Researcher: The target is a bacterial class I SAM-dependent methyltransferase, possibly a single domain of it: MTDTKPITEHWTHVASQWIDWAGRPGHDAFWKYRDGLAAYVGRGTGRALEIGCGEGRVSRELKSLGYDVTASDAVTAMLDAARRADSAHRYVLADAASLPFAPASFDLVMAYNVLMDLDDMAAALRDARRVLKPGGLLFVS

The starting antibody Fv, numbered sequentially along each chain, is: VH: QVQLQQSGAELSKPGASVKMSCKASGYTFTDFDMHWIKQRPGQGLEWIGYIDPYNGRIEYNQNFKDKATLTADKSSSTAYMELSSLTSEDSAVYYCARLAHEEDYWGQGTTLTVSS VL: DIQLTQSPSSLAVSAGDNVTMSCKSSQSLPLFFIPFGYLAWYQQKPGQSPKLLIYWASDRASGVPDRFTGSGSGTDFTLTISRVQVEDLAIYYCHQVSRGSTFGGGTKLEIK

Predicted starting complex, target first:
Amino acid sequence: MTDTKPITEHWTHVASQWIDWAGRPGHDAFWKYRDGLAAYVGRGTGRALEIGCGEGRVSRELKSLGYDVTASDAVTAMLDAARRADSAHRYVLADAASLPFAPASFDLVMAYNVLMDLDDMAAALRDARRVLKPGGLLFVS
Amino acid sequence: QVQLQQSGAELSKPGASVKMSCKASGYTFTDFDMHWIKQRPGQGLEWIGYIDPYNGRIEYNQNFKDKATLTADKSSSTAYMELSSLTSEDSAVYYCARLAHEEDYWGQGTTLTVSS
Amino acid sequence: DIQLTQSPSSLAVSAGDNVTMSCKSSQSLPLFFIPFGYLAWYQQKPGQSPKLLIYWASDRASGVPDRFTGSGSGTDFTLTISRVQVEDLAIYYCHQVSRGSTFGGGTKLEIK
Repeated sequence: MTDTKPITEHWTHVASQWIDWAGRPGHDAFWKYRDGLAAYVGRGTGRALEIGCGEGRVSRELKSLGYDVTASDAVTAMLDAARRADSAHRYVLADAASLPFAPASFDLVMAYNVLMDLDDMAAALRDARRVLKPGGLLFVS
Repeated sequence: QVQLQQSGAELSKPGASVKMSCKASGYTFTDFDMHWIKQRPGQGLEWIGYIDPYNGRIEYNQNFKDKATLTADKSSSTAYMELSSLTSEDSAVYYCARLAHEEDYWGQGTTLTVSS
Repeated sequence: DIQLTQSPSSLAVSAGDNVTMSCKSSQSLPLFFIPFGYLAWYQQKPGQSPKLLIYWASDRASGVPDRFTGSGSGTDFTLTISRVQVEDLAIYYCHQVSRGSTFGGGTKLEIK
């Protein structure tokens, strides 16, 4: 239970900052075109979450970088495909706006090419930041 | 209710080692990092490091890499910190803490006194 | 490594006053970019363990009264306590987690 700022003020602030960042031209192409995933997020052994993993391509790349990867998606068929491709260490069916993880669980949270497709982008961003450890990396595209 | 219960006060000699414990209850131990913090008498807080009990991953403050060793035992929900090569500078209260957004929980502190 | 400098080191006020204290970081703390900077404020009352007041520079922790307000970004952060109460007598520490973790030196608040 939180009893801090008014809900509207808090989430409006978070969403507006995310929308500004996500709307910048070329941010999605920045690491695809100029730098590989390894150069941008680095190799590591921490816990990584991919939100909206789809068929698991990004999760597989994170796994190859050494992360302990949890792949999540709201669509069972996507997770089944990701699982068949051995994309992660764990697979979780989850709504991005209501992730079934404790706060501060992950060193890295990845939301590659997914947040713009969500019904409640602000709630998804709020929950992504909730499950991220202090000082962790949040990467959205 | 979340509780972090730390082991009792320690009196040690210079050059010795000491291992203190922090037993967690009221939550899933492997869900959260366990942090350790030093506070010398009348002084501020110094972060020592944390251990992620889920996979054993550890991060240390550079100043404590050769001083502290962090471990965790999943079966007893207990985190440990060992301090080696003790000097008078190691005399302090040492806290374990679960530091997660919105809420934190701190142990009561373990007082270490290093004297000859 | 990131240093946090708190000022003033101590201050004394009357109950009911508003107080402001400062935490200055030697490097910018990017609160919304990779890597996410994390700036928090802790209260430590005499003889007690520290207690979280503010996280991510401006969000109040659970159970913290709305008279505690965190603000700031980049290198300059502020904790404001409005209508100070006698029970607010404590040392206040700022804390960053970005690359490594650092506490500030603390600001001691006394009530006249």

All structures and binding changes here are computed, and none is confirmed by measurement.

The first mutant combines heavy-chain R57W and E102D with light-chain S98N. R57, in CDR-H2, rests against target G46 and forms a salt bridge with D107, though it lies near the like-charged K133. E102 has no consistent contact, and S98 grazes target G135. Might this mutant be expected to bind more poorly?

Modeller: Yes, poorer binding is expected, and no reliable complex emerges. Tryptophan cannot keep the salt bridge, which is a plausible cause, but the three changes cannot be separated.

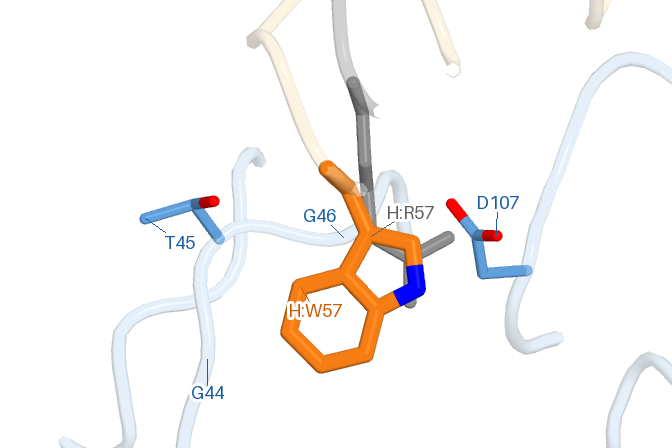
Heavy-chain R57W near target T45, G46 and D107, with the old side chain gray, the new one orange and target residues blue. Only one of the repeated predictions is pictured each time, with dashes for its possible hydrogen bonds; the text follows the consensus of the predictions, so the two can differ.

Researcher: Heavy-chain Y54, also in CDR-H2, lies against target strand residues R47 and R90 and hydrogen-bonds to R90. Would Y54K be worth keeping?

Modeller: No, predicted binding declines, and the mutant's placement is uncertain. A tyrosine ring can lie along arginine side chains, whereas lysine probably brings an unwelcome positive charge between them.

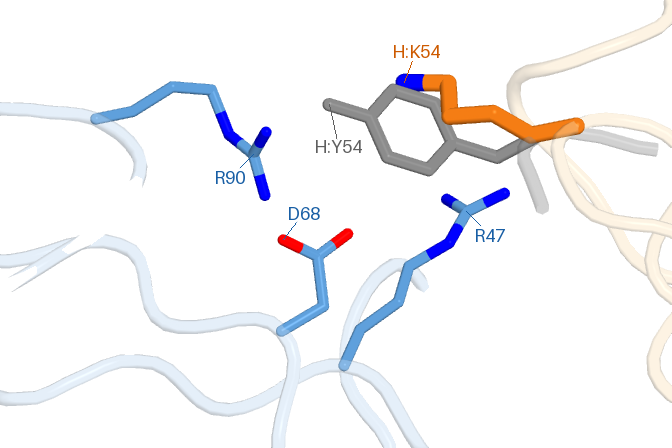
Heavy-chain Y54K with target R47, D68 and R90.

Researcher: Light-chain Y38, in CDR-L1, sits against P134 in a target loop. Should I worry that Y38K might wreck binding?

Modeller: Yes, binding is predicted to worsen, with no dependable pose. Proline pairs well with aromatic rings, and a flexible, charged lysine probably offers it a poorer surface.

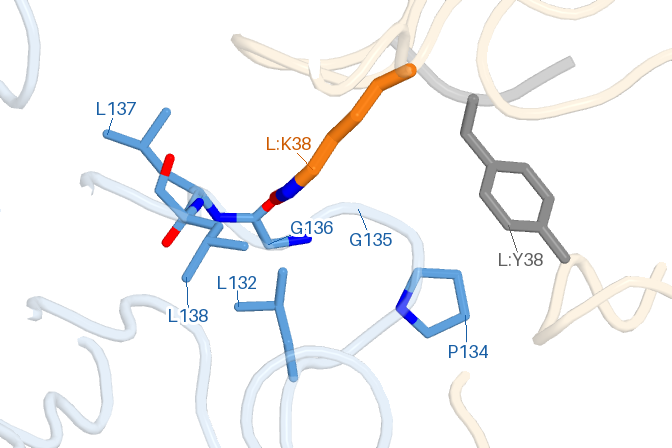
Light-chain Y38K beside target P134, G135 and G136.

Researcher: What is the verdict on light-chain F36P, G37N and A57V together? F36, in CDR-L1, contacts target L138, while the other two have no lasting contact.

Modeller: Detrimental, by prediction, and the complex is poorly defined. Proline removes the aromatic ring and restricts the backbone, while replacing glycine could restrict it further. The loop may change shape, but no single change can be blamed.

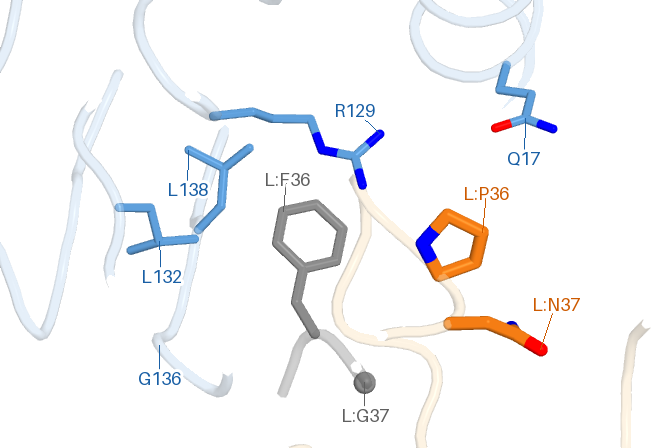
Light-chain F36P and G37N, overlaid on the baseline pose, near target R129, L132 and L138.

Researcher: Take heavy-chain R57M with light-chain F33V and R60K. R57 pairs with target D107, F33 touches target W21, and R60 has no regular partner. Does this mutant lose affinity?

Modeller: Yes, it is predicted to, and it finds no convincing placement. As with R57W, the salt bridge is forfeited, which hints that it matters. Both replacements come with other changes, though, and here the smaller valine could also contribute.

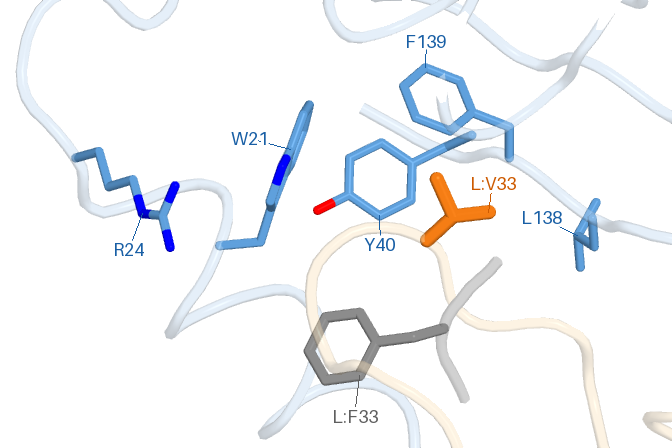
Light-chain F33V near target W21, L138 and F139.

Researcher: Heavy-chain D33, in CDR-H1, lies against target K133 and forms a salt bridge with it. How does D33R stack up against the baseline?

Modeller: Behind it in predicted binding, without a trustworthy pose. Reversing the charge probably turns attraction to that lysine into repulsion.

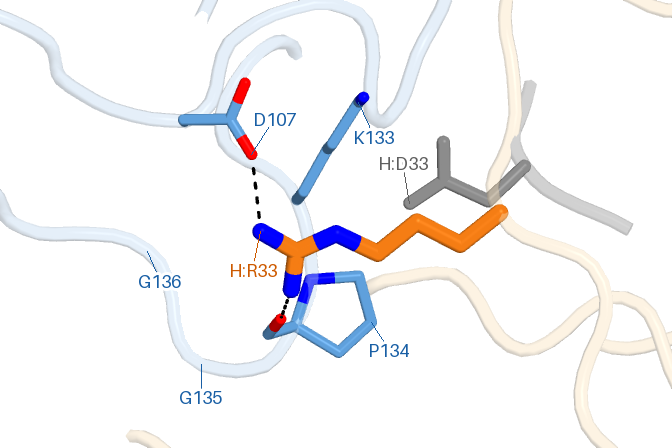
Heavy-chain D33R with target D107, K133 and P134.

Researcher: Heavy-chain Y50, in CDR-H2, only brushes target D107. Might Y50R be expected to bind more poorly?

Modeller: No, it should bind better, and it becomes the baseline. The arginine hydrogen-bonds to the backbone of target P134. Its length and donor groups seem well suited to reaching that carbonyl. Elsewhere, light-chain F33 picks up target L137, while heavy-chain F32 loses target A102.

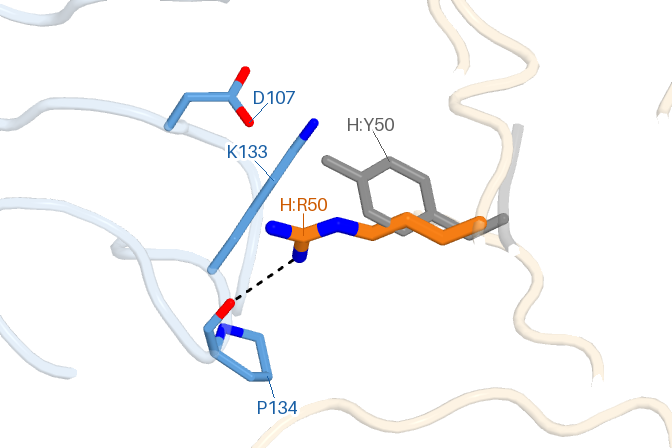
Heavy-chain Y50R with target D107, K133 and P134.

Researcher: If that arginine, bonded to the target's P134 backbone, is replaced through heavy-chain R50D, is the change worth keeping?

Modeller: No, predicted binding declines sharply and the pose becomes unreliable. Aspartate is short and cannot donate the hydrogen bond. It may also be unfavorable near target D107. R50 stays.

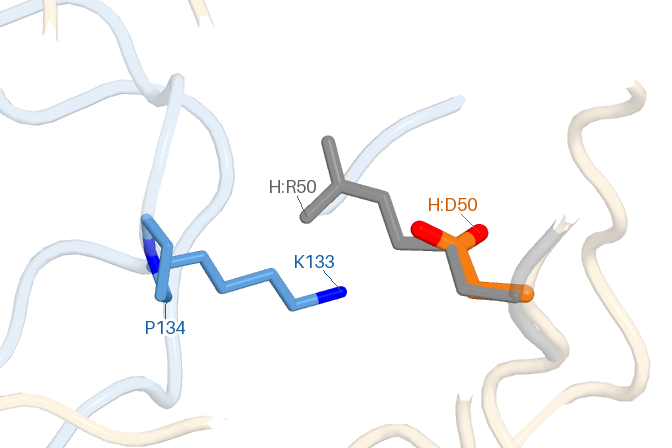
Heavy-chain R50D, overlaid on the baseline pose, near target K133 and P134.

Researcher: Light-chain S98, in CDR-L3, skims target G135. Should I be concerned about S98G?

Modeller: No, it seems to leave predicted binding alone. Glycine makes the same faint contact, suggesting that the serine hydroxyl adds little. The baseline keeps S98.

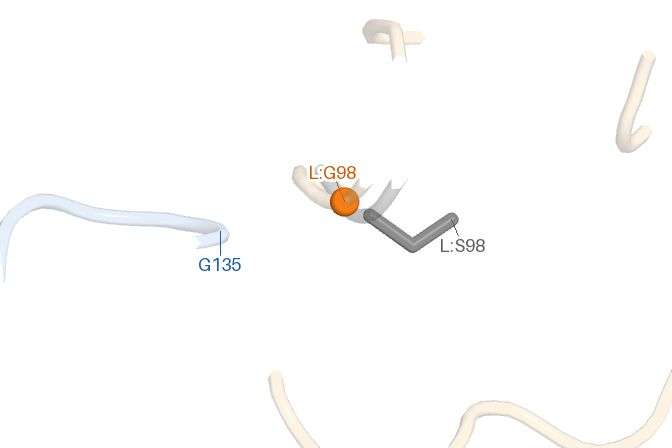
Light-chain S98G beside target G135.

Researcher: Its neighbor, light-chain V97, nestles against target P134 and G135. What is the verdict on V97H?

Modeller: Beneficial in the prediction, so it joins R50 in the baseline. Histidine keeps those contacts, and its backbone now hydrogen-bonds to the backbone of G135. Valine has the same backbone groups, so the new side chain probably helps indirectly, by seating the loop differently. Heavy-chain H101 also gains target A104, while light-chain F33 loses target L137.

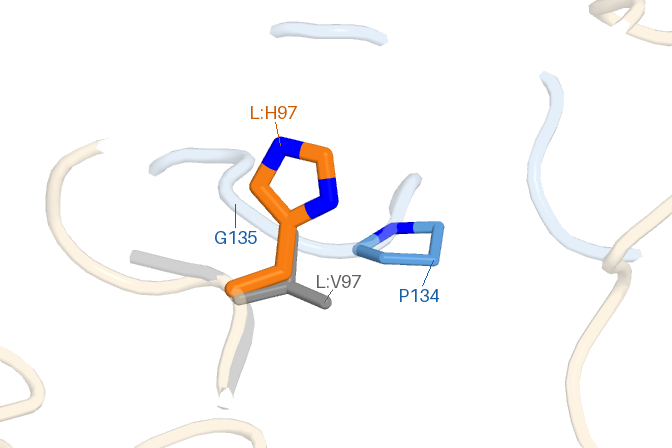
Light-chain V97H, with the two designs superimposed, beside target P134 and G135.

Researcher: Return to light-chain Y38, which rests on target P134. Does the Y38W mutant lose affinity?

Modeller: No, predicted affinity is preserved. Tryptophan still covers the proline. New hydrogen bonds link heavy-chain H101 to the backbone of target R130, and the light-chain F36 backbone to that of target G136, but they bring no clear gain. Taken with Y38K, this suggests that an aromatic face is what counts. Y38 stays.

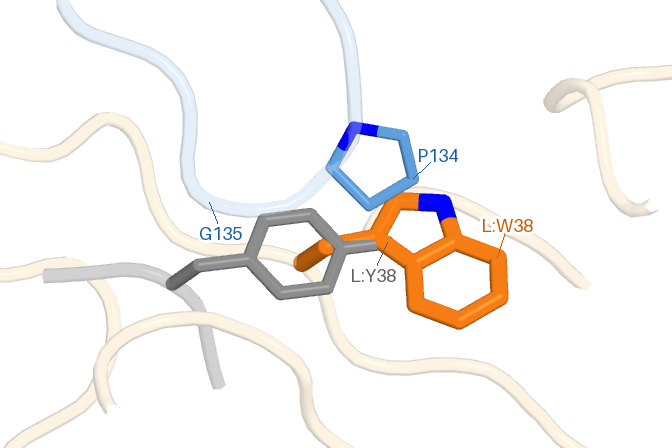
Light-chain Y38W with target P134 and G135.

Researcher: Heavy-chain D52, in CDR-H2, now forms salt bridges with target R47 and K133, although it is close to the acidic D107. How does D52Y compare with the baseline?

Modeller: Far behind it in predicted binding, with no well-defined complex. Tyrosine gives up the salt bridges and adds bulk, which apparently outweighs any relief from repulsion by D107.

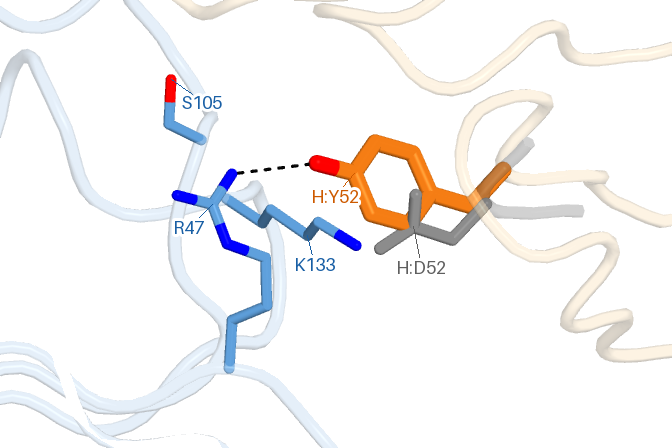
Heavy-chain D52Y with target R47, S105 and K133.

Researcher: Light-chain W56, in CDR-L2, leans on R129 in a target helix. Might W56I be expected to bind more poorly?

Modeller: Yes, much poorer binding is expected. Isoleucine still touches R129, and heavy-chain H101 loses target A104, so the contacts alone hardly explain so large a drop. A broad indole ring may suit arginine, through stacking or cation–π attraction, in a way that an aliphatic side chain cannot.

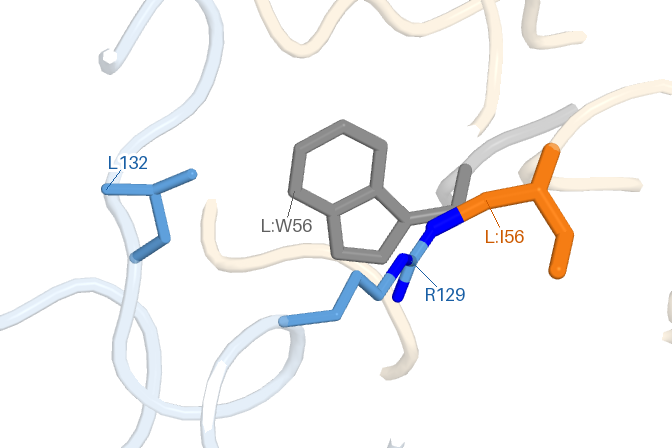
Light-chain W56I with target R129 and L132.

Researcher: Consider heavy-chain R50Y with light-chain G37N and H97V. R50 bonds to the backbone of target P134, H97 contacts P134 and bonds to G135, and G37 has no stable contact. Is this combination worth adopting?

Modeller: No, predicted binding falls steeply, and no credible pose remains. It undoes both earlier gains, which probably accounts for much of the loss. G37N is again mixed with other changes, so its own effect is unknown.

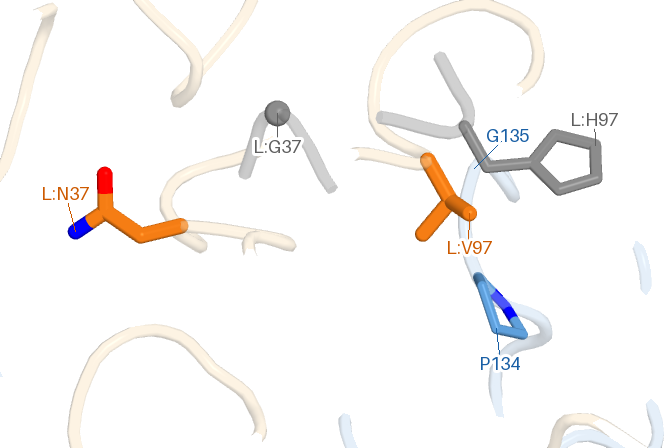
Light-chain H97V and G37N, with target P134 and G135.

Researcher: Another mutant has heavy-chain E102S with light-chain F33L and I34F. In the current baseline, F33 just grazes target V140, and neither E102 nor I34 holds a contact. Should I worry about binding?

Modeller: No, the prediction is that binding improves, and all three changes enter the baseline. F34 reaches from CDR-L1 to target L125 and R129 on the helix and L138 on a strand. S102 and L33 have no consistent partners, and heavy-chain R57 is no longer close to target K133. An aromatic ring covering that largely hydrophobic patch is the likeliest explanation, though I34F is not tested alone.

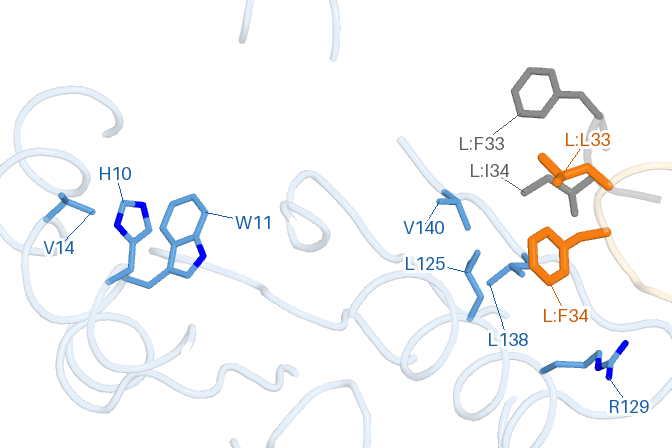
Light-chain I34F and F33L, with target L125, R129, L138 and V140.

Researcher: Heavy-chain E103, in CDR-H3, makes no persistent contact with the target. What is the verdict on E103L?

Modeller: Strongly detrimental, by prediction, and the binder cannot be placed reliably. Direct contacts do not explain this. The glutamate might support the shape of its loop, or contribute charge from a distance.

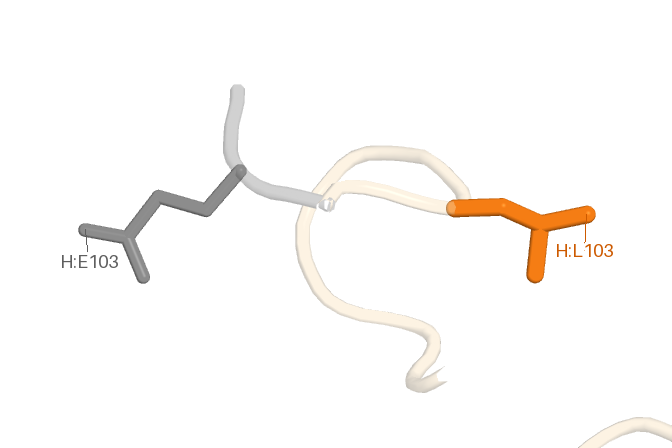
Heavy-chain E103L, overlaid on the baseline pose, with no target residue close enough to draw.

Researcher: Heavy-chain G56, in CDR-H2, also lacks a regular target contact. Does G56D lose affinity?

Modeller: No, predicted affinity is about the same. Aspartate finds no partner either, and the loop seems to accommodate it. The baseline keeps G56.

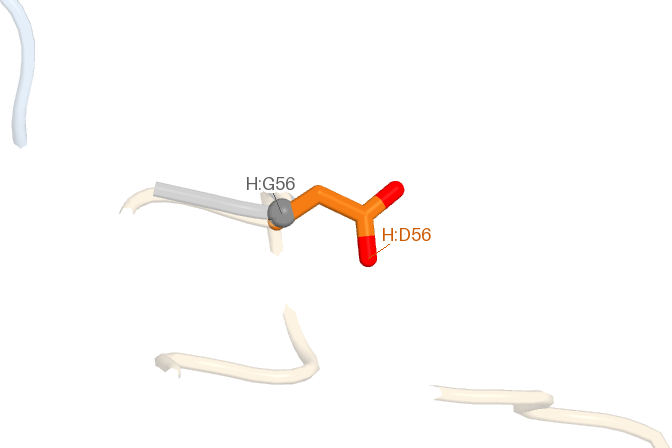
Heavy-chain G56D, with the two designs superimposed and no target residue close enough to draw.

Researcher: Which design is best overall?

Modeller: The one carrying heavy-chain Y50R and E102S with light-chain F33L, I34F and V97H. It is predicted to bind far better than the start, with a confidently modelled interface. Its sequence is: VH: QVQLQQSGAELSKPGASVKMSCKASGYTFTDFDMHWIKQRPGQGLEWIGRIDPYNGRIEYNQNFKDKATLTADKSSSTAYMELSSLTSEDSAVYYCARLAHSEDYWGQGTTLTVSS VL: DIQLTQSPSSLAVSAGDNVTMSCKSSQSLPLFLFPFGYLAWYQQKPGQSPKLLIYWASDRASGVPDRFTGSGSGTDFTLTISRVQVEDLAIYYCHQHSRGSTFGGGTKLEIK

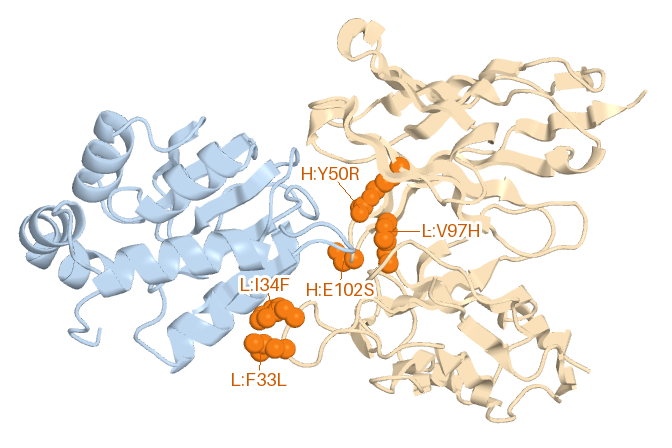
The whole final complex, with the target pale blue, the binder pale orange and side chains that differ from the start as orange spheres.

Researcher: What does this target want from a binder?

Modeller: The predictions favor a close fit around the target's K133–G135 loop. K133 calls for acidic partners at heavy-chain 33 and 52, with D52 also serving target R47. The loop's backbone is engaged by a long donor, heavy-chain R50, and by the backbone of light-chain H97, while P134 suits tyrosine or tryptophan at light-chain 38.

Around that loop, they favor aromatic rings against the target's arginines: heavy-chain Y54 at R47 and R90, light-chain W56 at R129 and R130, and probably light-chain F34 across L125, R129 and L138. Heavy-chain R57 pairs with target D107 and looks worth keeping, though its role is never isolated. Heavy-chain D31, F32, A100 and H101 meet the target's A102–A104 loop, and H101 also bonds to the backbone of R129 and L132, but these positions are untested.

The predictions argue against putting positive charge opposite K133 or the R47 and R90 pair, placing an acid at heavy-chain 50, or trading those aromatic rings for lysine or isoleucine. They also caution against assuming that a residue without contacts is free to change: heavy-chain G56 tolerates aspartate, but replacing heavy-chain E103 with leucine is predicted to cost a great deal.